The binding site on this target poses a mixed chemical problem. Much of it is greasy: Val86, Val90 and Ala91 on one helix, Ile97 on a neighbouring strand, and Pro101, Phe102, Leu104 and Leu105 at the start of another helix. Set among these are positive charges, Arg93, Lys98 and above all Arg108. A binder has to cover the greasy surface closely without leaving the charges unanswered. The target is an SCP2 domain-containing protein from Actinomycetota, and the binder is a nanobody, a single-domain antibody that reaches out mainly with three loops, CDR1 to CDR3. Nothing here is measured in a laboratory: the structures are computed, and each effect is called from a structure prediction model's own judgement of the interface. Residues are numbered sequentially along each chain, not by an antibody scheme.

Target sequence: MASVDECRQALHDLAARLDANAETRGKLDLDRTLACRVTDLGTAFHARLTGGRLVDITDGDDPKAKIALTAASDDLIALVTGKLDVTKAVASRQVSIKANPFDLLKLRKLL

Starting nanobody: EVQLVESGGGLVQAGGSLRLSCVASGIIPDDAVLAWYRQPPGNERDWVATIFRAMTQDADSVKGRFTVSRDNAKNTLYLQMNSLEPEDTATYYCWDADRQIWGQGTLVTVSS

Predicted starting complex, target first:
């Protein structure tokens, strides 16, 4: 079980990697609110995915977010650090992703 | 050139079930983003459900009642519709996000 601080730091590390990757940013044509719900900690984060960047990472849920990720703390960290295969995690219901099909098509480039 | 053909629509009483099929004329990749939409009479086309690999999602209006699935060997997308309500009356379309193509639609009418 990871801590809330570890999950928050992992999200900021992901944001830094997106800022550093101009090719990925150029292909990710989305401007969406995002929620990340951490099941075993009973907590959530919200942010905005815009211009291929992850910005405004904030503690707390956004129930109206257009993109939502739900995972346990260790799975969230493994996913954002690239150690967890997204396809297998979704198939085993380790991770749940909610997005409309247009957004999901664009997000597939990250998965 | 891939075409999508929906079938399985028809008239059904409220509380009933239907299973819609969408057959592609060519191979759809396993990682394609596929969806069902519906257009109620006189309204805009609304999202119903999405499938991407093993992940499925459905709209709140159909949650728990509709199930999307695919059979890659048959190149077919399905929509199982249970506990149908008159508000589900619409033309149902399948959609391939990668190719941005629609089927011609299949009409579902739910009578009270």
């Amino acid at each position: 079980m990871a801590s809330v601080d570890e999950c928050r730091q992992a999200l900021h590390d992901l944001a830094a990697r997106l800022d550093a990757n101009a090719e990925t940013r150029g292909k990710l044509d989305l401007d969406r609110t995002l929620a990340c719900r951490v099941t075993d900690l009973g907590t959530a984060f919200h942010a905005r995915l815009t211009g291929g960047r992850l910005v405004d990472i904030t503690d707390g849920d956004d129930p109206k977010a257009k993109i939502a990720l739900t995972a346990a703390s260790d799975d969230l960290i493994a996913l954002v650090t690239g150690k967890l295969d997204v396809t297998k995690a979704v198939a085993s219901r380790q991770v749940s992703i909610k997005a409309n099909p247009f957004d999901l098509l664009k997000l597939r480039k990250l998965l | 050139e891939v075409q999508l053909v929906e079938s399985g629509g028809g008239l059904v009483q409220a509380g009933g079930s239907l299973r819609l099929s969408c057959v592609a004329s060519g191979i759809i990749p396993d990682d394609a983003v596929l969806a069902w939409y519906r257009q109620p009479p006189g309204n805009e086309r609304d999202w119903v459900a999405t499938i991407f690999r093993a992940m499925t999602q459905d709209a709140d209006s159909v949650k728990g009642r509709f199930t999307v699935s695919r059979d890659n060997a048959k190149n077919t997308l399905y929509l199982q519709m249970n506990s149908l309500e008159p508000e589900d009356t619409a033309t149902y379309y399948c959609w391939d996000a990668d190719r941005q193509i629609w089927g011609q639609g299949t009409l579902v009418t739910v009578s009270s």

The starting nanobody is the first working design. Each candidate alters the current working design, and its changes are kept only if binding is predicted to improve.

The first candidate carries Asp31→Gln in CDR1, and the change is likely a large setback. In the working design, the backbone of Asp31 hydrogen-bonds to the target's Arg108. For Gln31 the model finds no placement it can trust. Because the bond comes from the backbone, a new side chain need not break it, and the contacts do not explain so large a loss. Asp31 stays.

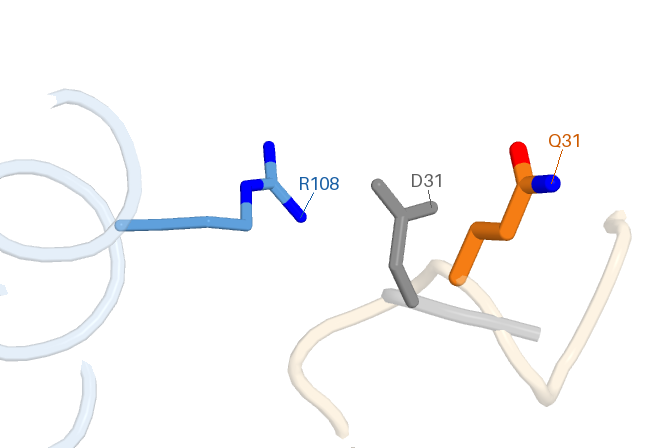
Close-up of Asp31→Gln, laid onto the earlier design's pose, beside the target's Arg108, with the old side chain in gray, the new one in orange and the target in blue. Throughout, dashed lines are the polar contacts of just the one model drawn; the discussion ignores those that don't recur across predictions.

The next candidate has Ala97→Val in CDR3. With Val97 in place, binding to the target is predicted to be far weaker than for the working design. Ala97 only grazes the target's Leu105, and the valine version yields no dependable pose. Valine is greasy, as alanine is, but bulkier, so a shortage of room is a plausible reason. Ala97 is retained.

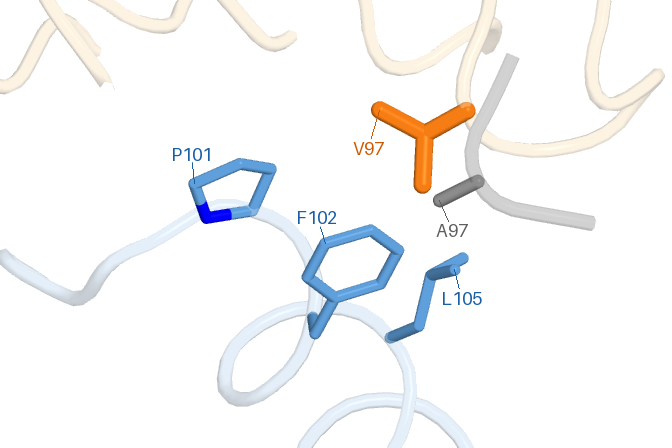
Close-up of Ala97→Val with the target's Pro101, Phe102 and Leu105.

Two changes come together next: Phe52→Gly in CDR2 and Asp98→Glu in CDR3. In silico, the double variant's affinity declines sharply relative to the working design. Phe52 lies against the target's Leu104, Arg108 and Leu111, while Asp98 forms a salt bridge with Arg108. Neither replacement is placed with confidence. Glycine has no side chain with which to cover that surface, which may matter; glutamate keeps the charge on a longer side chain. The pair cannot be separated, and both original residues remain.

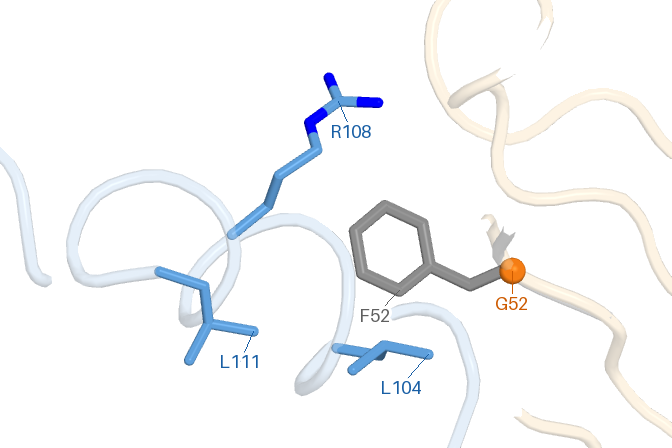
Close-up of Phe52→Gly, laid onto the earlier design's pose, with the target's Leu104, Arg108 and Leu111.

Another pair falls within CDR3: Trp95→Arg and Asp98→Asn. Computed against the working design, the outcome is strongly negative for binding. Trp95 covers the target's Pro101 and Phe102, and Asp98 pairs with Arg108; the model settles on no reliable position for either new residue. Together the changes add a positive charge and remove a negative one near a positively charged arginine, a likely source of trouble, though how much each contributes is unknown. Neither is adopted.

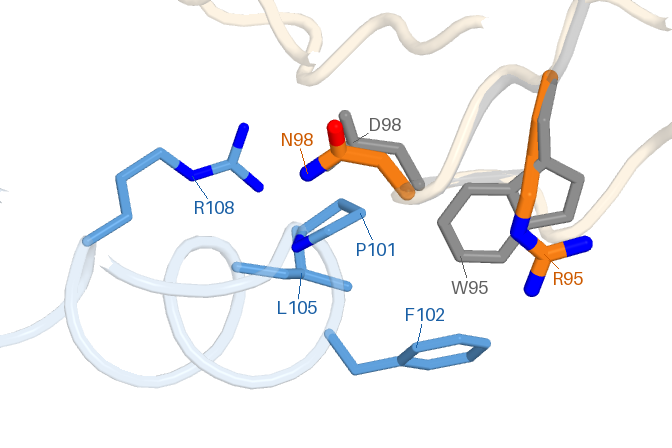
Close-up of Trp95→Arg and Asp98→Asn, laid onto the earlier design's pose, with the target's Pro101, Phe102, Leu105 and Arg108.

The following candidate combines Thr50→Ala in CDR2 with Trp95→Thr in CDR3, and the pair is likely a wash. Ala50 still touches the target's Pro101, as Thr50 does. Thr95 loses the tryptophan's contact with Pro101 and Phe102, but the binder's Trp47 now meets Asn100 and its Asp98 meets Leu105. These gains may offset the loss. The working design is unchanged, with Thr50 and Trp95.

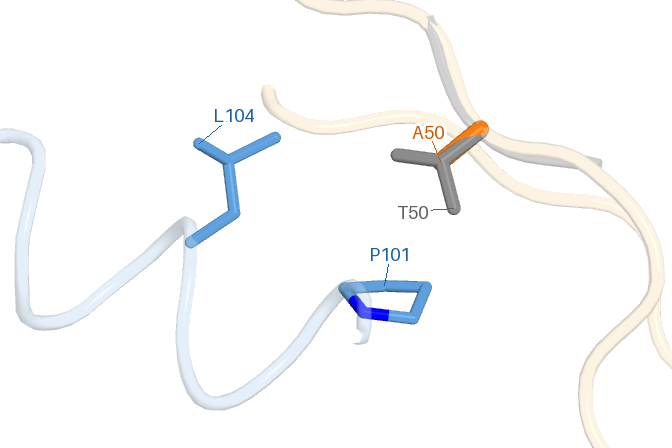
Close-up of Thr50→Ala with the target's Pro101 and Leu104.

Position 50 is tested again, this time alone, as Thr50→Leu. With Leu50 in place, binding to the target is predicted to be stronger than for the working design. Thr50 touches only the target's Pro101; Leu50 also reaches Asn100 and Leu104. Around it, Trp47 gains Asn100 and Phe52 gains Thr87 and Val90, while Val33 gives up Leu105. A larger, greasier side chain plausibly suits this greasy surface better. Leu50 enters the working design.

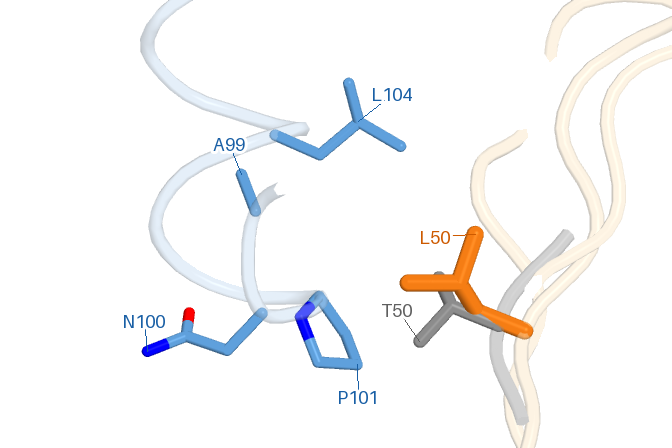
Close-up of Thr50→Leu with the target's Ala99, Asn100, Pro101 and Leu104.

The next candidate joins Pro29→Ile in CDR1 to Leu50→Thr in CDR2. In silico, its affinity declines sharply relative to the working design. Pro29 has no steady contact with the target, whereas Leu50 covers Asn100, Pro101 and Leu104; the model gives no trustworthy pose for either replacement. Since Thr50 merely restores the starting residue, Ile29 may well add to the loss, but the contacts do not show how. Pro29 and Leu50 stay.

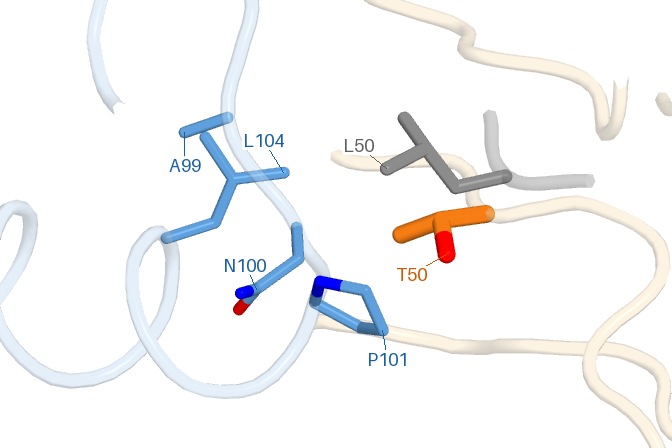
Close-up of Leu50→Thr with the target's Ala99, Asn100, Pro101 and Leu104.

Arg53→Lys in CDR2 now appears with Asp98→Ser in CDR3. Computed against the working design, the outcome is strongly negative for binding. Arg53 lies along the target's Thr87 and Ala91, and Asp98 holds its salt bridge with Arg108. The variant's pose is too uncertain to read contacts from. Lysine preserves the positive charge at 53, but serine has no charge to offer Arg108, which probably hurts. The effects remain entangled, and the working design keeps Arg53 and Asp98.

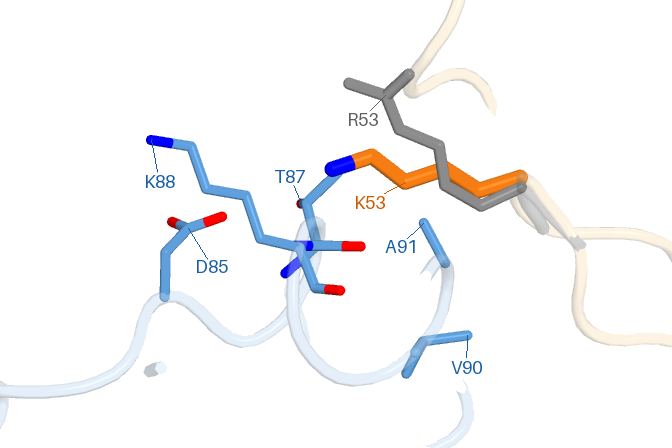
Close-up of Arg53→Lys, laid onto the earlier design's pose, with the target's Asp85, Thr87, Lys88, Val90 and Ala91.

Two CDR2 residues change next, Arg53→Leu and Met55→Leu, and the pair is likely a large improvement. Arg53 touches the target's Thr87 and Ala91; Leu53 keeps both and adds Val90. Met55 spans Val90, Ile97 and Leu104, whereas Leu55 keeps only Ile97, and Phe52 loses Thr87. The contacts thus favor the change at 53 more clearly than the one at 55, perhaps because an uncharged, greasy side chain fits beside Val90 and Ala91. Without single variants, the credit is shared. Both leucines are carried forward.

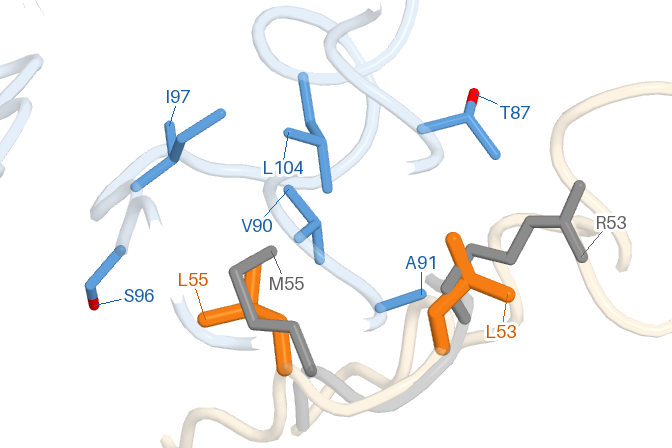
Close-up of Arg53→Leu and Met55→Leu with the target's Thr87, Val90, Ala91, Ser96, Ile97 and Leu104.

The next candidate places a charge in CDR1: Val33→Glu. With Glu33 in place, binding to the target is predicted to be far weaker than for the working design. Val33 rests against the target's Pro101 and Leu104, and no confident placement emerges for the glutamate. A charge set against greasy residues is likely costly unless it finds a partner, and none can be made out here. Val33 remains.

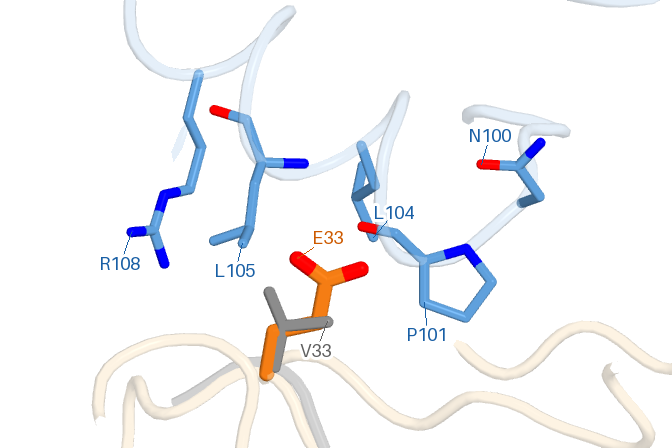
Close-up of Val33→Glu, laid onto the earlier design's pose, with the target's Asn100, Pro101, Leu104, Leu105 and Arg108.

Position 31 returns as Asp31→Tyr. In silico, this variant's affinity is on par with that of the working design. The backbone hydrogen bond to the target's Arg108 survives, as it can when only the side chain is exchanged, while the binder's Gln57 loses a contact with Lys98. Losing the acid is evidently tolerated here, so missing charge alone does not account for the poor showing of Gln31. The working design retains Asp31.

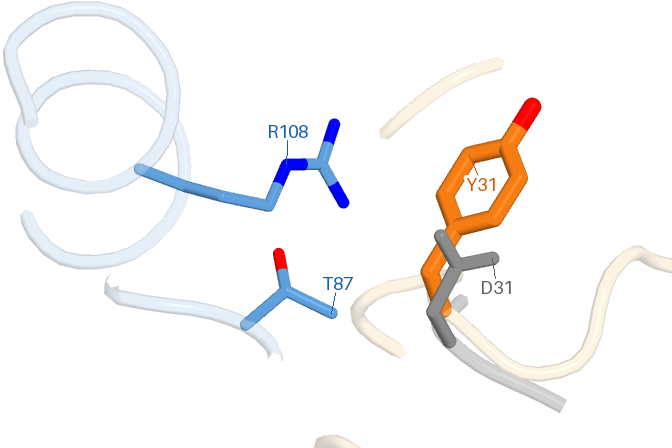
Close-up of Asp31→Tyr with the target's Thr87 and Arg108.

Leu50→Ile and Leu53→Phe, both in CDR2, make up the following candidate. Computed against the working design, the outcome is strongly negative for binding. Ile50 keeps the target's Asn100 and Pro101 but loses Leu104; Phe53 keeps Thr87 and Ala91 but loses Val90. Phe52 gains Thr87 and Leu55 gains Val90, while Ala54 loses Ala91. Both new residues are greasy, so shape may matter as well as polarity, yet these modest shifts do not fully explain the size of the drop. Both leucines stay.

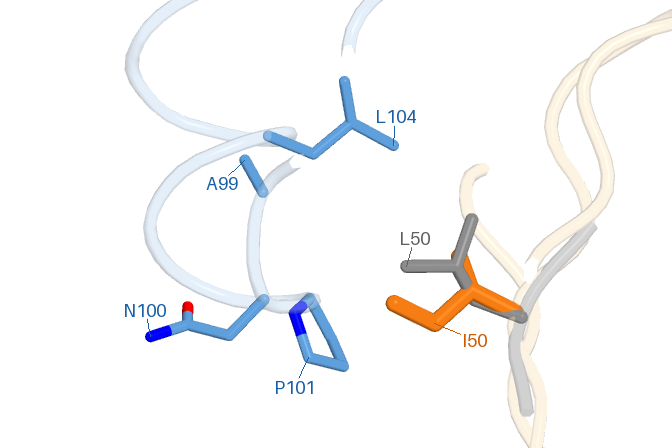
Close-up of Leu50→Ile with the target's Ala99, Asn100, Pro101 and Leu104.

A single change follows in CDR2, Ala54→Gly, and it is likely a setback. Ala54 rests against the target's Ala91 and Arg93. Gly54 instead offers a backbone hydrogen bond to Arg93, as does the backbone of Leu53, and Leu55 exchanges Ile97 for Val90. The new hydrogen bonds do not appear to make up for the lost methyl group, small as it is. Ala54 is kept.

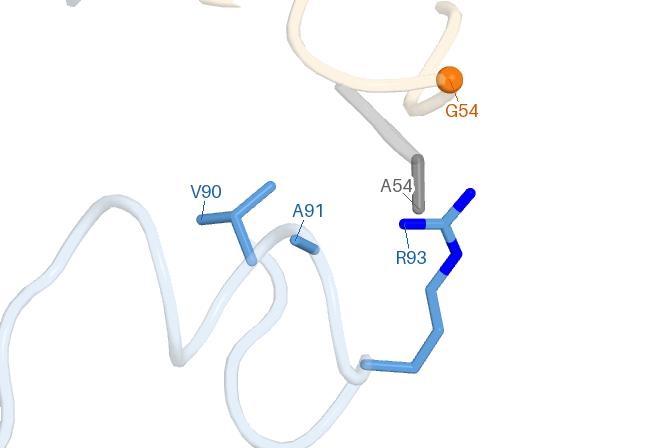
Close-up of Ala54→Gly with the target's Val90, Ala91 and Arg93.

The next candidate pairs Ala35→Met in CDR1 with Trp95→Leu in CDR3. With both in place, binding to the target is predicted to be weaker than for the working design. Met35 keeps Ala35's contact with the target's Pro101 and adds Leu105, but Leu95 loses Pro101 and Phe102. Nearby, Val33 trades Leu104 for Arg108, Tyr37 leaves Pro101 and Trp47 leaves Asn100. Methionine's extra bulk may disturb these neighbours, though the loss of tryptophan could contribute equally. Neither change is adopted.

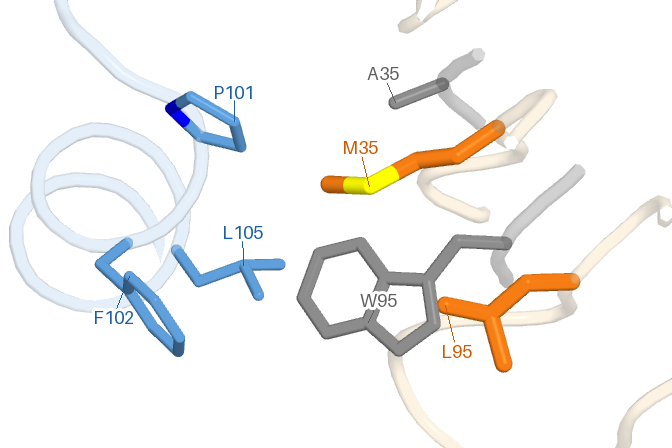
Close-up of Ala35→Met and Trp95→Leu with the target's Pro101, Phe102 and Leu105.

Asp30→Ser in CDR1 then accompanies another Leu50→Thr. In silico, the pair's affinity declines relative to the working design. Residue 30 has no steady contact before or after. Thr50 keeps the target's Pro101 but loses Asn100 and Leu104; Trp47 also loses Asn100, Gln57 its hydrogen bond to the backbone of Ile97, and Asp60 its salt bridge with Lys98. The shorter, more polar threonine is a likely contributor, in line with the earlier gain from leucine, though Ser30 cannot be excluded. Asp30 and Leu50 remain.

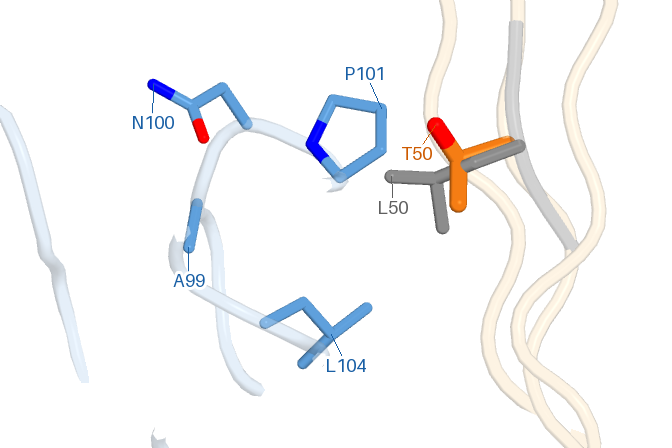
Close-up of Leu50→Thr with the target's Ala99, Asn100, Pro101 and Leu104.

Val33→Glu reappears, now joined by Phe52→Trp in CDR2. Computed against the working design, the outcome is positive for binding. Glu33 keeps the target's Pro101 and Leu104, and its side chain adds a hydrogen bond to the backbone of Leu105 and a salt bridge with Arg108. Trp52 keeps Phe52's contacts with Val90, Leu104 and Arg108 and extends to Val86 and Thr87. Asp31 loses its backbone bond to Arg108. Here the glutamate's charge has a partner, which may be why it is now accepted. It fares badly beside Phe52, so the pairing seems to matter, but Trp52 is not tested alone. Both changes join the working design.

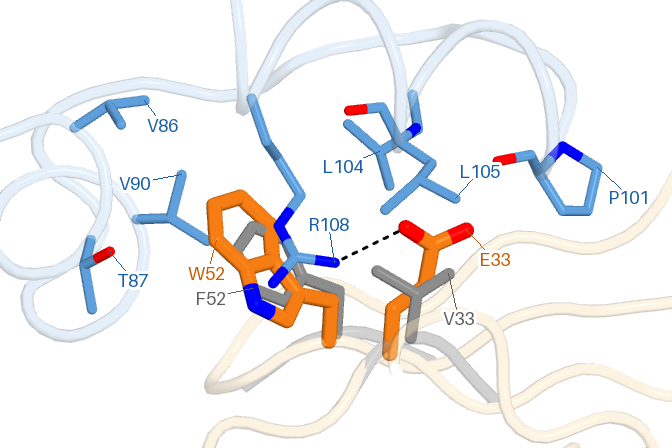
Close-up of Val33→Glu and Phe52→Trp with the target's Val86, Thr87, Val90, Pro101, Leu104, Leu105 and Arg108.

Ala97→Val is tried again in this altered setting, and it is likely a large setback. Ala97 touches the target's Leu105, and once more the valine variant has no pose worth trusting. The same explanation, too much bulk in a tight place, remains plausible. Ala97 stays.

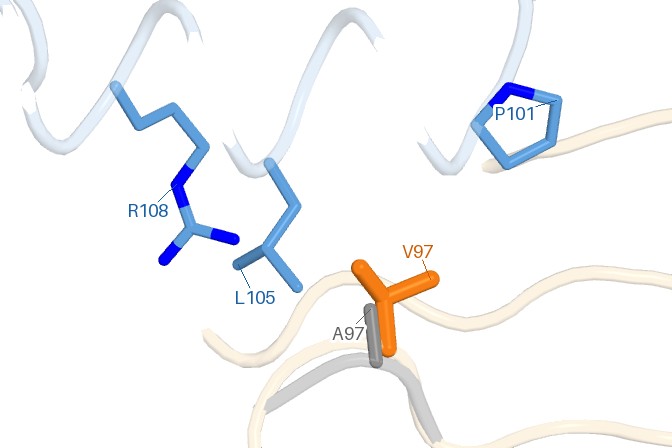
Close-up of Ala97→Val, laid onto the earlier design's pose, with the target's Pro101, Leu105 and Arg108.

Trp52→Tyr in CDR2 is combined with Asp98→Gln in CDR3. With both in place, binding to the target is predicted to be far weaker than for the working design. Trp52 spans the target's Val86, Thr87, Val90, Leu104 and Arg108, and Asp98 is paired with Arg108; neither replacement is placed reliably. Glutamine has no charge for a salt bridge, and tyrosine is smaller than tryptophan, so either could be to blame. Trp52 and Asp98 are retained.

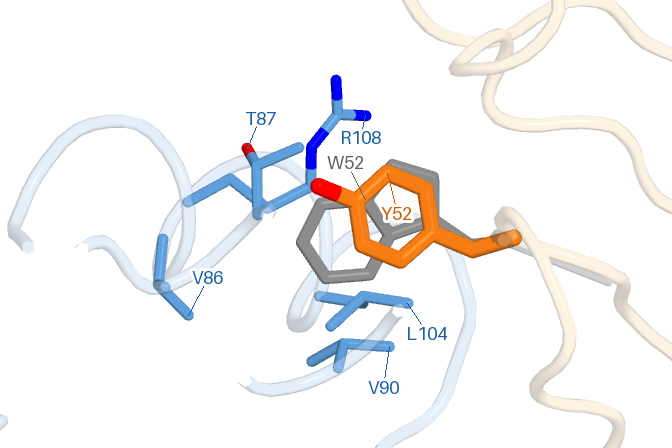
Close-up of Trp52→Tyr, laid onto the earlier design's pose, with the target's Val86, Thr87, Val90, Leu104 and Arg108.

The best design overall is therefore the one carrying Val33→Glu, Thr50→Leu, Phe52→Trp, Arg53→Leu and Met55→Leu. Its binding is predicted to be far stronger than that of the starting nanobody, and its modelled interface is a confident one.

Final nanobody: EVQLVESGGGLVQAGGSLRLSCVASGIIPDDAELAWYRQPPGNERDWVALIWLALTQDADSVKGRFTVSRDNAKNTLYLQMNSLEPEDTATYYCWDADRQIWGQGTLVTVSS

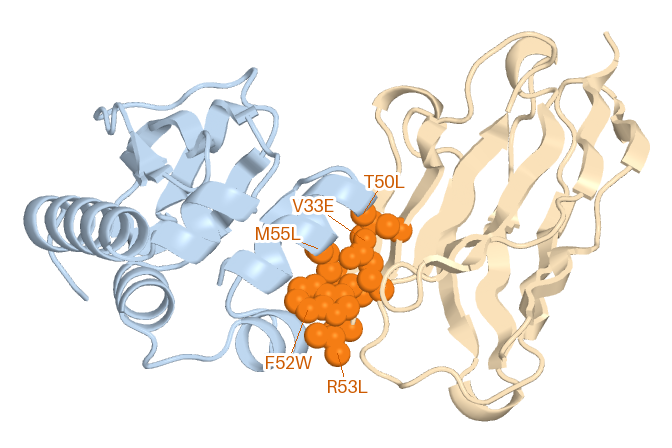
The whole final complex, with the target in pale blue, the binder in pale orange and the side chains that differ from the start shown as orange spheres.

Taken together, the predictions favor a binder that lays a greasy CDR2 across the target and answers Arg108 with acid. At position 50, leucine is favored over threonine for covering Pro101 and Leu104. Leucine at 53 suits Thr87, Val90 and Ala91, and leucine at 55 meets Ile97, though those two arrive together and their shares are unknown. Position 52 appears to want a broad aromatic side chain, with tryptophan best supported in the company of Glu33. That glutamate is favored only in this setting; beside Phe52 it is predicted to do harm.

In CDR3, aspartate at 98 is the safest choice opposite Arg108. Every replacement tried there accompanies a large predicted loss, but always alongside another change. Position 97 favors alanine and is best not enlarged to valine. Tryptophan at 95 covers Pro101 and Phe102, yet its loss is tolerated in one pairing, so it looks useful rather than essential. Small residues also look prudent at 35 and 54: alanine is favored over glycine at 54, while the case against methionine at 35 is less certain. At 31, tyrosine is tolerated and glutamine is not, a contrast the contacts leave unexplained.